Fitting a nanobody to a charged helical surface on PptA

A surface rich in charged side chains is awkward to bind. Water already solvates those groups well, so a binder that covers them has to offer salt bridges or hydrogen bonds in return, while still fitting the nonpolar patches between them. This site on phenylpyruvate tautomerase PptA, from Pseudomonadota, poses that problem: its helices display aspartate, glutamate and arginine alongside leucine and alanine.

The target sequence: MPFITLQYTAAVDAAKAARLASEIADLACTVLRKDPRRTSVLLRPVDASHWFIAGQCLADTGRNAFRLEVTVTDESNTRADKQRFQREAFALLSGLFENLHPHSNVHVIDCRASAYGYGGISQEEHGYRATAPSAPDRT

The starting nanobody (VHH): QVQLVESGGGLVQAGDSLRLSCAASGRTDDFLRMGWFRQAPGKERERVASIRLSVGSTDYADSVKGRFTISRDNAKRTLYLQMNTLKPEDTAVYYCAAKAFLGEYYWGQGTQVTVSS

The two are predicted to dock like this:
Amino acid sequence: MPFITLQYTAAVDAAKAARLASEIADLACTVLRKDPRRTSVLLRPVDASHWFIAGQCLADTGRNAFRLEVTVTDESNTRADKQRFQREAFALLSGLFENLHPHSNVHVIDCRASAYGYGGISQEEHGYRATAPSAPDRT
Amino acid sequence: QVQLVESGGGLVQAGDSLRLSCAASGRTDDFLRMGWFRQAPGKERERVASIRLSVGSTDYADSVKGRFTISRDNAKRTLYLQMNTLKPEDTAVYYCAAKAFLGEYYWGQGTQVTVSS
């Protein structure tokens, strides 16, 4: 399950928020080969006066920025997958946000399957449950 | 209601070119990607080419790379596949497809491409 967080300074209305979430989730699922029904996207607007790059806040430059984080299970994606995601995610968000600072960034975060999860169950255990057929030992 | 209608198929000789078109109508604002798939007799349907509508990035199957080009005319809501240097192995029914975020692909009815040697 990828968990995705996008932080951004650009103004985003509800329609654009839905579009951003859909585009990011689809890209992650296509490039990183993840299940869209298990993909979570959290959109977090941030104040440009609270984001500093090289000592200058973004509000003073008039530039926007973003930080995209995608958490994936370690060893489930190759270096090539991650390199492709770097290029395509930056290109996607550059097309959807205006006047981006070049230090806008993309992180693919490898996490051990035993160290994260959802619903109180580790990703490792979700994996066991998903590969266990409803093969009844009593039916 | 979404409709995808392919055209431009036909019978051609090896080495020839064809251009397929796909007219999209209905509620298309939700589409994230469009593409072309093909199915030869006795084979599984395979992806040929795709385009991400937001940024125009493209992806191709290895078997067609360098010979086929996918493109889109945003104003006309039309997807194209330019097929150059056609081979008998390219013989198949070609399908236009579109993908919104959740749910299955939308499919056209297909157009036959036959390449004789």

Residues are numbered sequentially along each chain, without an antibody numbering scheme. All structures and binding effects here are model predictions, and experiments might show something different.

At the start, the binder's CDR1 loop lies against target R19, S22, E23 and D26. CDR2 reaches target E23, D26, L27, R84 and L92, while CDR3 contributes F101. Each variant is built on the best design so far, called the parent, and compared with it.

1. With F101L in CDR3, the binder may well bind the target more avidly, according to the prediction. The phenylalanine rests against target S22, A25 and P36, whereas the smaller leucine sits against R19 and S22. Elsewhere, binder K99 gains a salt bridge to target D26 and binder R33 meets target T30, though binder R52 loses its bridge to target E23. Leucine may let the neighboring loops settle more comfortably. F101L is carried forward.

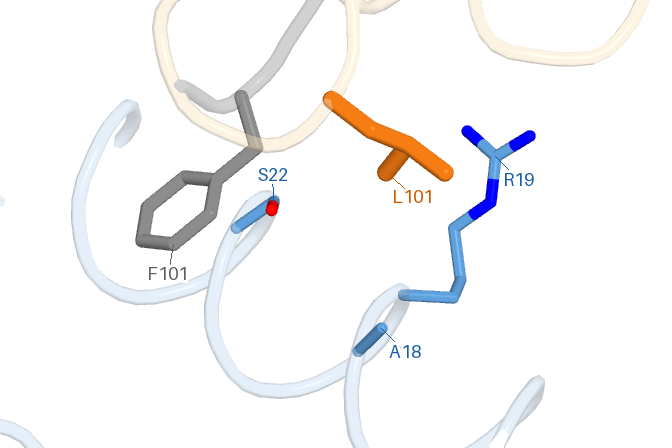
F101L near target A18, R19 and S22, with the old binder laid onto the new pose, the old side chain gray, the new one orange and target residues blue. Dashes in these pictures mark polar contacts in a single prediction; a bond that most other predictions lack is treated as absent in the text.

2. Against the target, the F31Y variant is predicted to perform worse than the parent. Either ring at this CDR1 position only grazes target R19, so the added hydroxyl gains no evident partner. The salt bridge from binder K99 to target D26 disappears, suggesting an indirect cost.

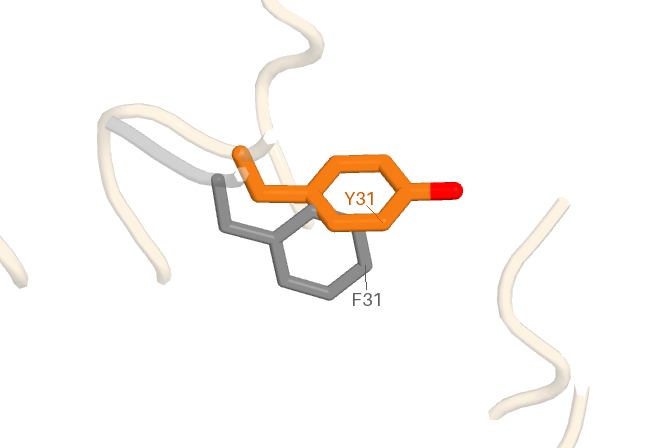
F31Y, with no target residue close enough to be drawn.

3. Checked in silico, S54T looks like a downgrade. This CDR2 serine brushes target E23 and L92, and threonine's extra methyl group brings firmer contact with L92. A branched side chain might suit the loop poorly, but the contacts do not explain the loss.

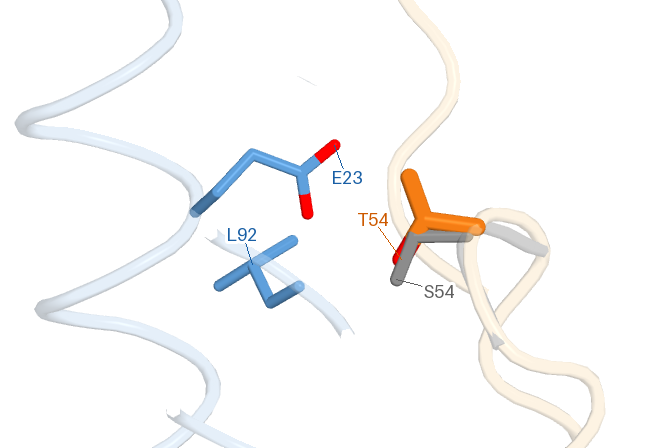
S54T beside target E23 and L92.

4. The model estimates that L101E greatly diminishes binding. Glutamate keeps leucine's contacts with target R19 and S22 and adds a salt bridge to R19, while binder R52 regains its bridge to target E23. Taking a carboxylate partly out of water may cost more than these pairings repay.

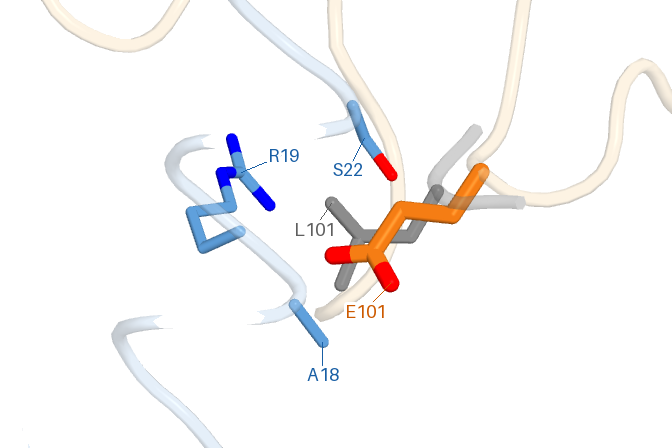
L101E beside target A18, R19 and S22.

5. With S57E in CDR2, the binder is expected to bind far less avidly. The serine lies against target E88 and hydrogen bonds to it, but the variant cannot be placed reliably on the target. Repulsion between the two carboxylates is a plausible reason.

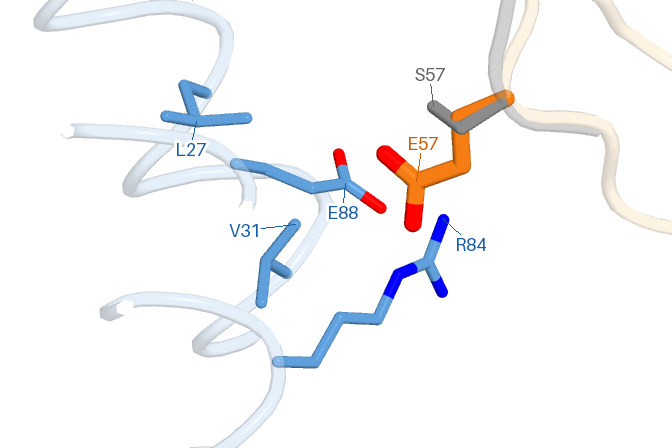
S57E laid onto the parent's pose, with target L27, V31, R84 and E88.

6. The R33Y variant performs far worse than the parent in the model. This CDR1 arginine contacts target D26 and T30, forming a salt bridge with D26. With tyrosine, no dependable binding pose emerges. A rigid, neutral ring probably cannot replace a flexible chain tipped with positive charge.

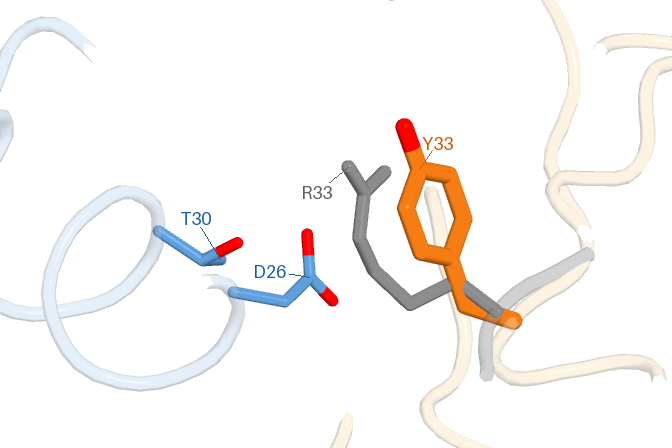
R33Y beside target D26 and T30.

7. In silico, S54Y with D59W, both in CDR2, looks like a step down. Binder Y54 leans on target R19 and L96, replacing light contacts with E23 and L92. Binder W59 gives up the salt bridge to target R84 and finds no stable partner. The pose shifts: binder V55 reaches target G95 and L96, and binder R52 bridges to target E23, but binder R33 and R52 both lose packing against target D26. The bulky rings may displace the binder, though their effects cannot be separated.

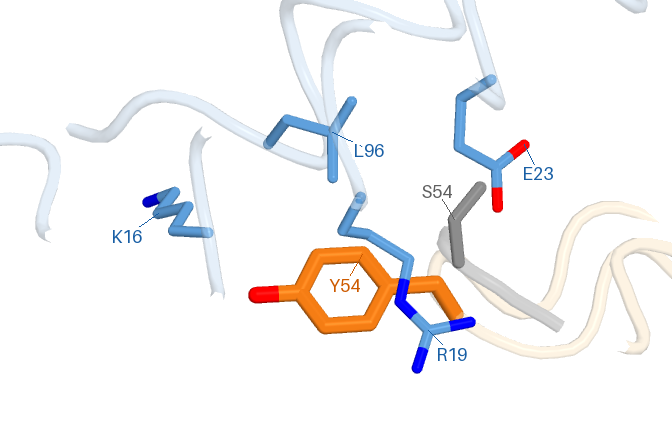
S54Y with target K16, R19, E23 and L96, the old binder laid onto the new pose.

8. By the model's estimate, F31M with D59Q sharply weakens binding. Binder M31 makes a backbone hydrogen bond to target R19, and Q59 still touches target R84 but cannot form aspartate's salt bridge. Binder K99 also loses its bridge to target D26. New polar contacts from binder R52, T58 and L101 apparently fail to compensate, and neither change can be blamed alone.

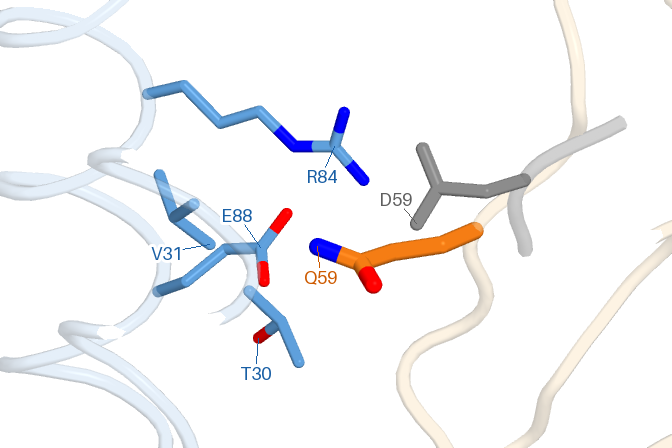
D59Q among target T30, V31, R84 and E88.

9. With R33M and L101F, the binder is predicted to hold the target far less tightly. Methionine cannot form arginine's salt bridge to target D26, phenylalanine replaces the leucine beside target R19 and S22, and the binder's placement becomes uncertain. The starting design has a defined pose and differs only at position 33, which points to R33M as the source of that uncertainty.

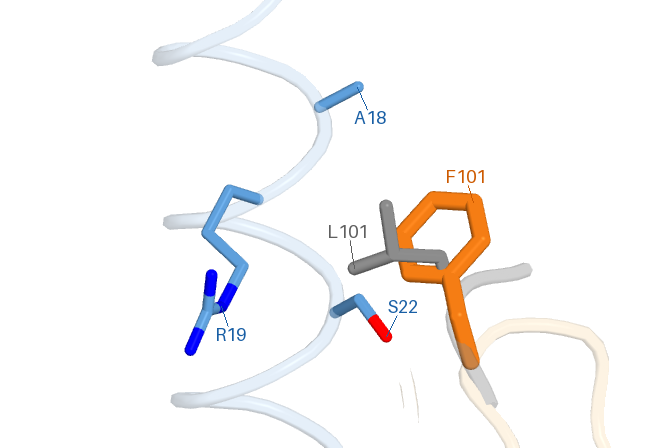
L101F beside target A18, R19 and S22.

10. The variant combining S57M and D59Y fares worse than the parent in the prediction. Binder M57 trades a hydrogen bond to target E88 for broader packing across E88, A91 and L92. Binder Y59 rests on target R84 without the salt bridge. Elsewhere, polar contacts with target R19 and E23 appear, while binder R33 and R52 let go of target T30. Added packing may be a poor exchange for the original polar pairs.

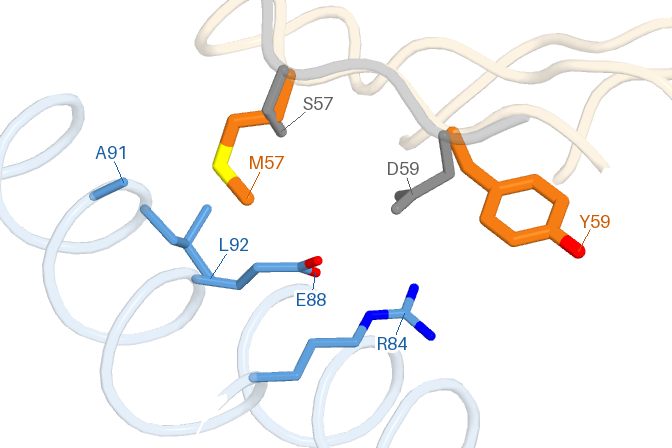
S57M and D59Y with target R84, E88, A91 and L92, the old binder laid onto the new pose.

11. Checked computationally, R52K looks like a major downgrade. In the parent, this CDR2 arginine lies along target D26 and L27, makes a salt bridge to D26 and hydrogen bonds to T30. Lysine keeps the charge, yet yields no trustworthy pose. Arginine's reach and its flat group of hydrogen bond donors seem to matter too.

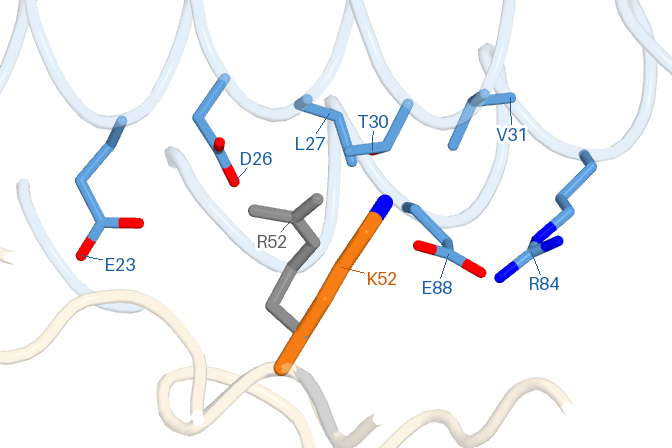
R52K laid onto the parent's pose, with target E23, D26, L27, T30, V31, R84 and E88.

12. The model estimates that R52V greatly reduces binding. Again, the binder has no convincing placement. Short, nonpolar valine cannot reproduce arginine's bonds to target D26 and T30, and having target L27 nearby is apparently no compensation.

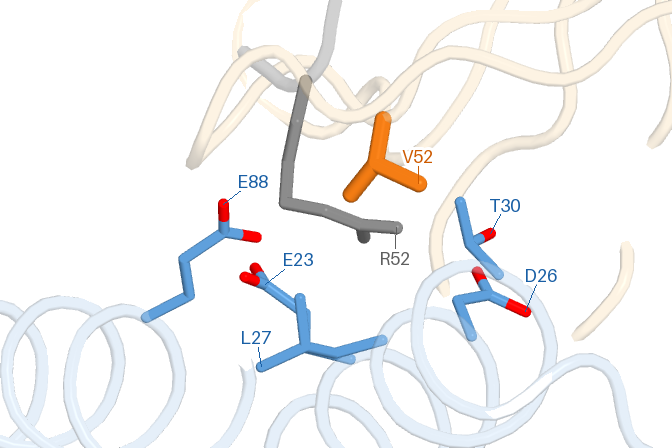
R52V among target E23, D26, L27, T30 and E88.

13. With S54A and V55I in CDR2, the model suggests the binder may well bind more avidly. Alanine, like serine, only skims target E23 and L92. Isoleucine retains valine's contacts with target A91 and L92 and extends to E88. Its extra carbon may cover this partly nonpolar patch more fully, although neither change is tested alone. Both are carried forward, joining F101L.

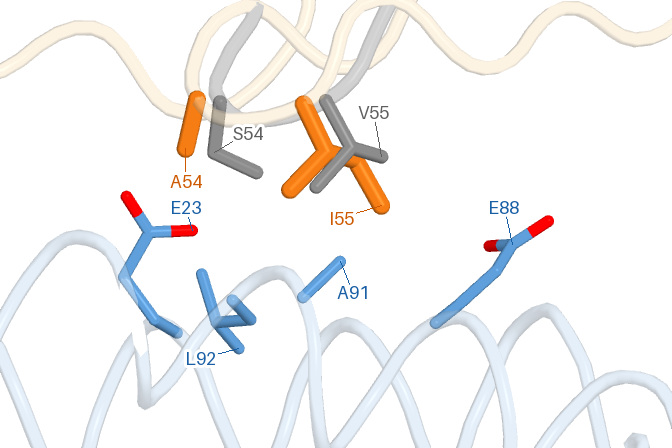
V55I and S54A beside target E23, E88, A91 and L92.

14. Against the target, the R33N variant is computed to perform worse than the parent. Asparagine hydrogen bonds to target D26, but arginine's salt bridge and its packing against D26 and T30 are gone. Binder L32 also loses contact with target D26. A short, neutral donor seems to do only part of arginine's job.

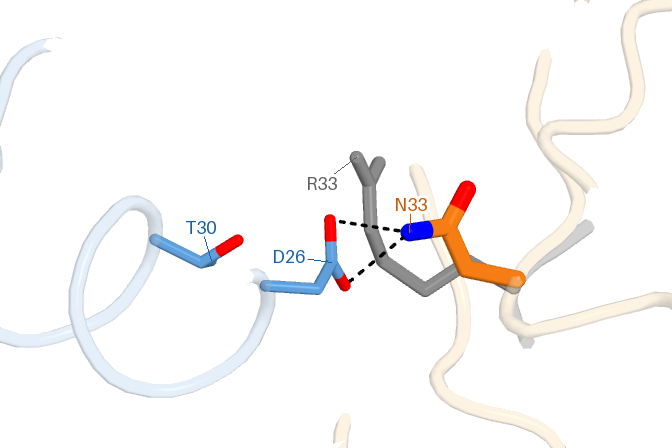
R33N beside target D26 and T30.

15. In silico, S57Y with T58Y in CDR2 looks like a downgrade. Binder Y57 presses against target E88 without serine's hydrogen bond, while position 58 stays at the fringe of target R84. Losing that bond is a possible cause, consistent with the other replacements of binder S57, but T58Y could contribute.

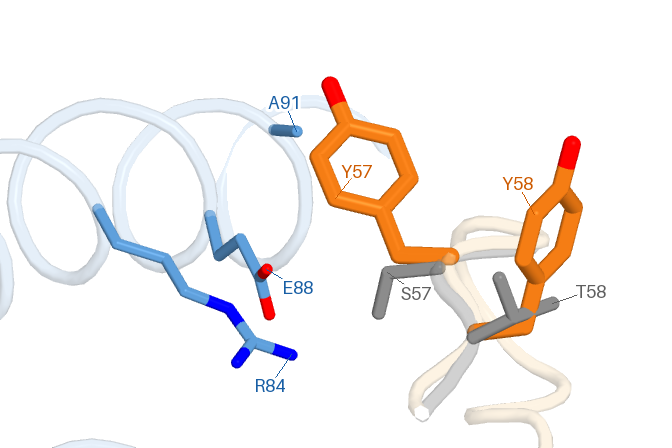
S57Y and T58Y near target R84, E88 and A91.

16. The model estimates that F31L leaves binding about the same. A glancing contact with target R19 becomes a backbone hydrogen bond, which needs no particular side chain. The aromatic ring appears dispensable, but with no clear gain the parent keeps F31.

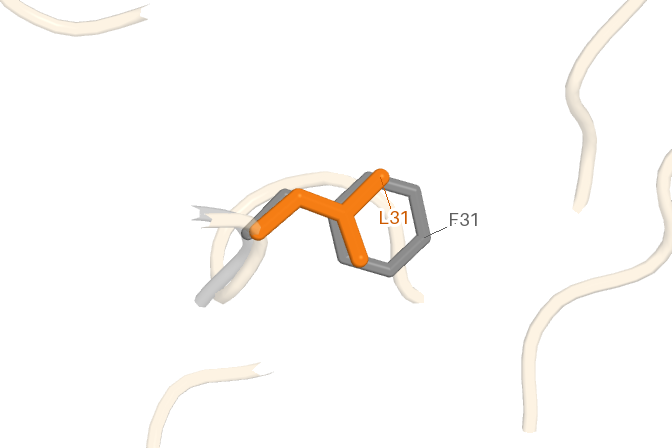
F31L, with no target residue near enough to show.

17. With L32P in CDR1, the binder is expected to bind less avidly. Leucine spans target R19, S22, E23 and D26, while proline reaches only the last two. Binder L101 gains contact with target S22, but binder D29 loses its backbone hydrogen bond to target R19, and target D26 loses packing from binder R33 and its bridge to binder K99. Proline's constrained backbone may reshape the loop.

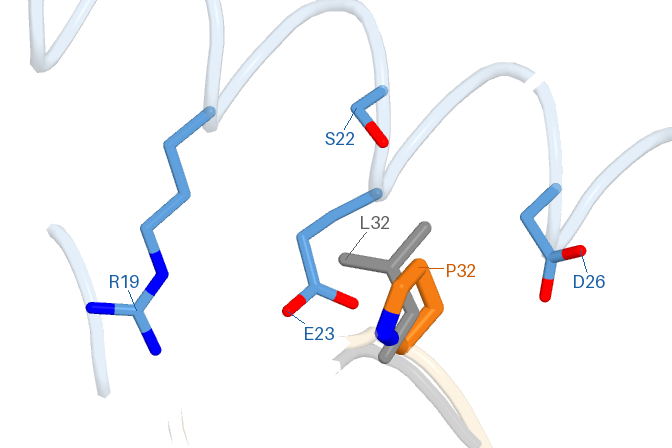
L32P beside target R19, S22, E23 and D26.

The best design overall is variant 13, carrying S54A, V55I and F101L. It is predicted to bind far better than the starting nanobody, with moderate confidence in the modelled interface.

Its sequence: QVQLVESGGGLVQAGDSLRLSCAASGRTDDFLRMGWFRQAPGKERERVASIRLAIGSTDYADSVKGRFTISRDNAKRTLYLQMNTLKPEDTAVYYCAAKALLGEYYWGQGTQVTVSS

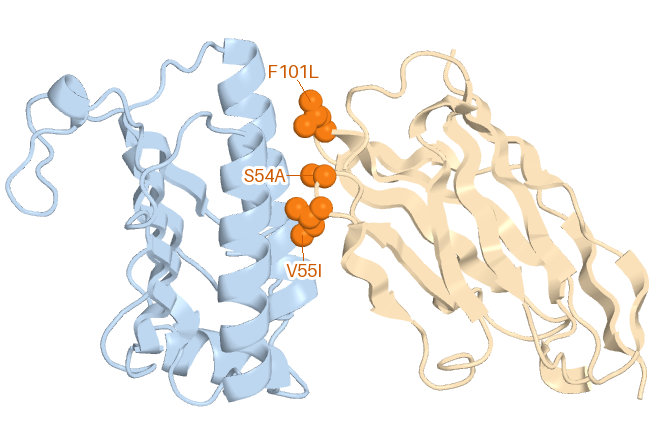
The whole final complex, with the target pale blue, the binder pale orange and side chains that differ from the start as orange spheres.

The predictions favor a binder that surrounds target D26 with positive charge, supplied here by R33, R52 and K99. Arginine is preferred over every replacement tried at binder positions 33 and 52, including lysine at 52. On the neighboring helix, they favor small polar partners: binder S57 for target E88 and binder D59 for target R84, although D59 is only ever changed alongside another residue.

Around those polar contacts, medium-sized aliphatic side chains are favored: binder L32 along target R19, S22, E23 and D26, binder L101 against target R19, and binder I55, accompanied by A54, over target E88, A91 and L92. Binder D29 adds a backbone hydrogen bond to target R19, and binder position 31 accepts phenylalanine or leucine. The predictions argue against glutamate at binder positions 57 and 101, proline at 32, tyrosine at 31, threonine at 54 and the bulky CDR2 combinations tried here, even when these add new contacts.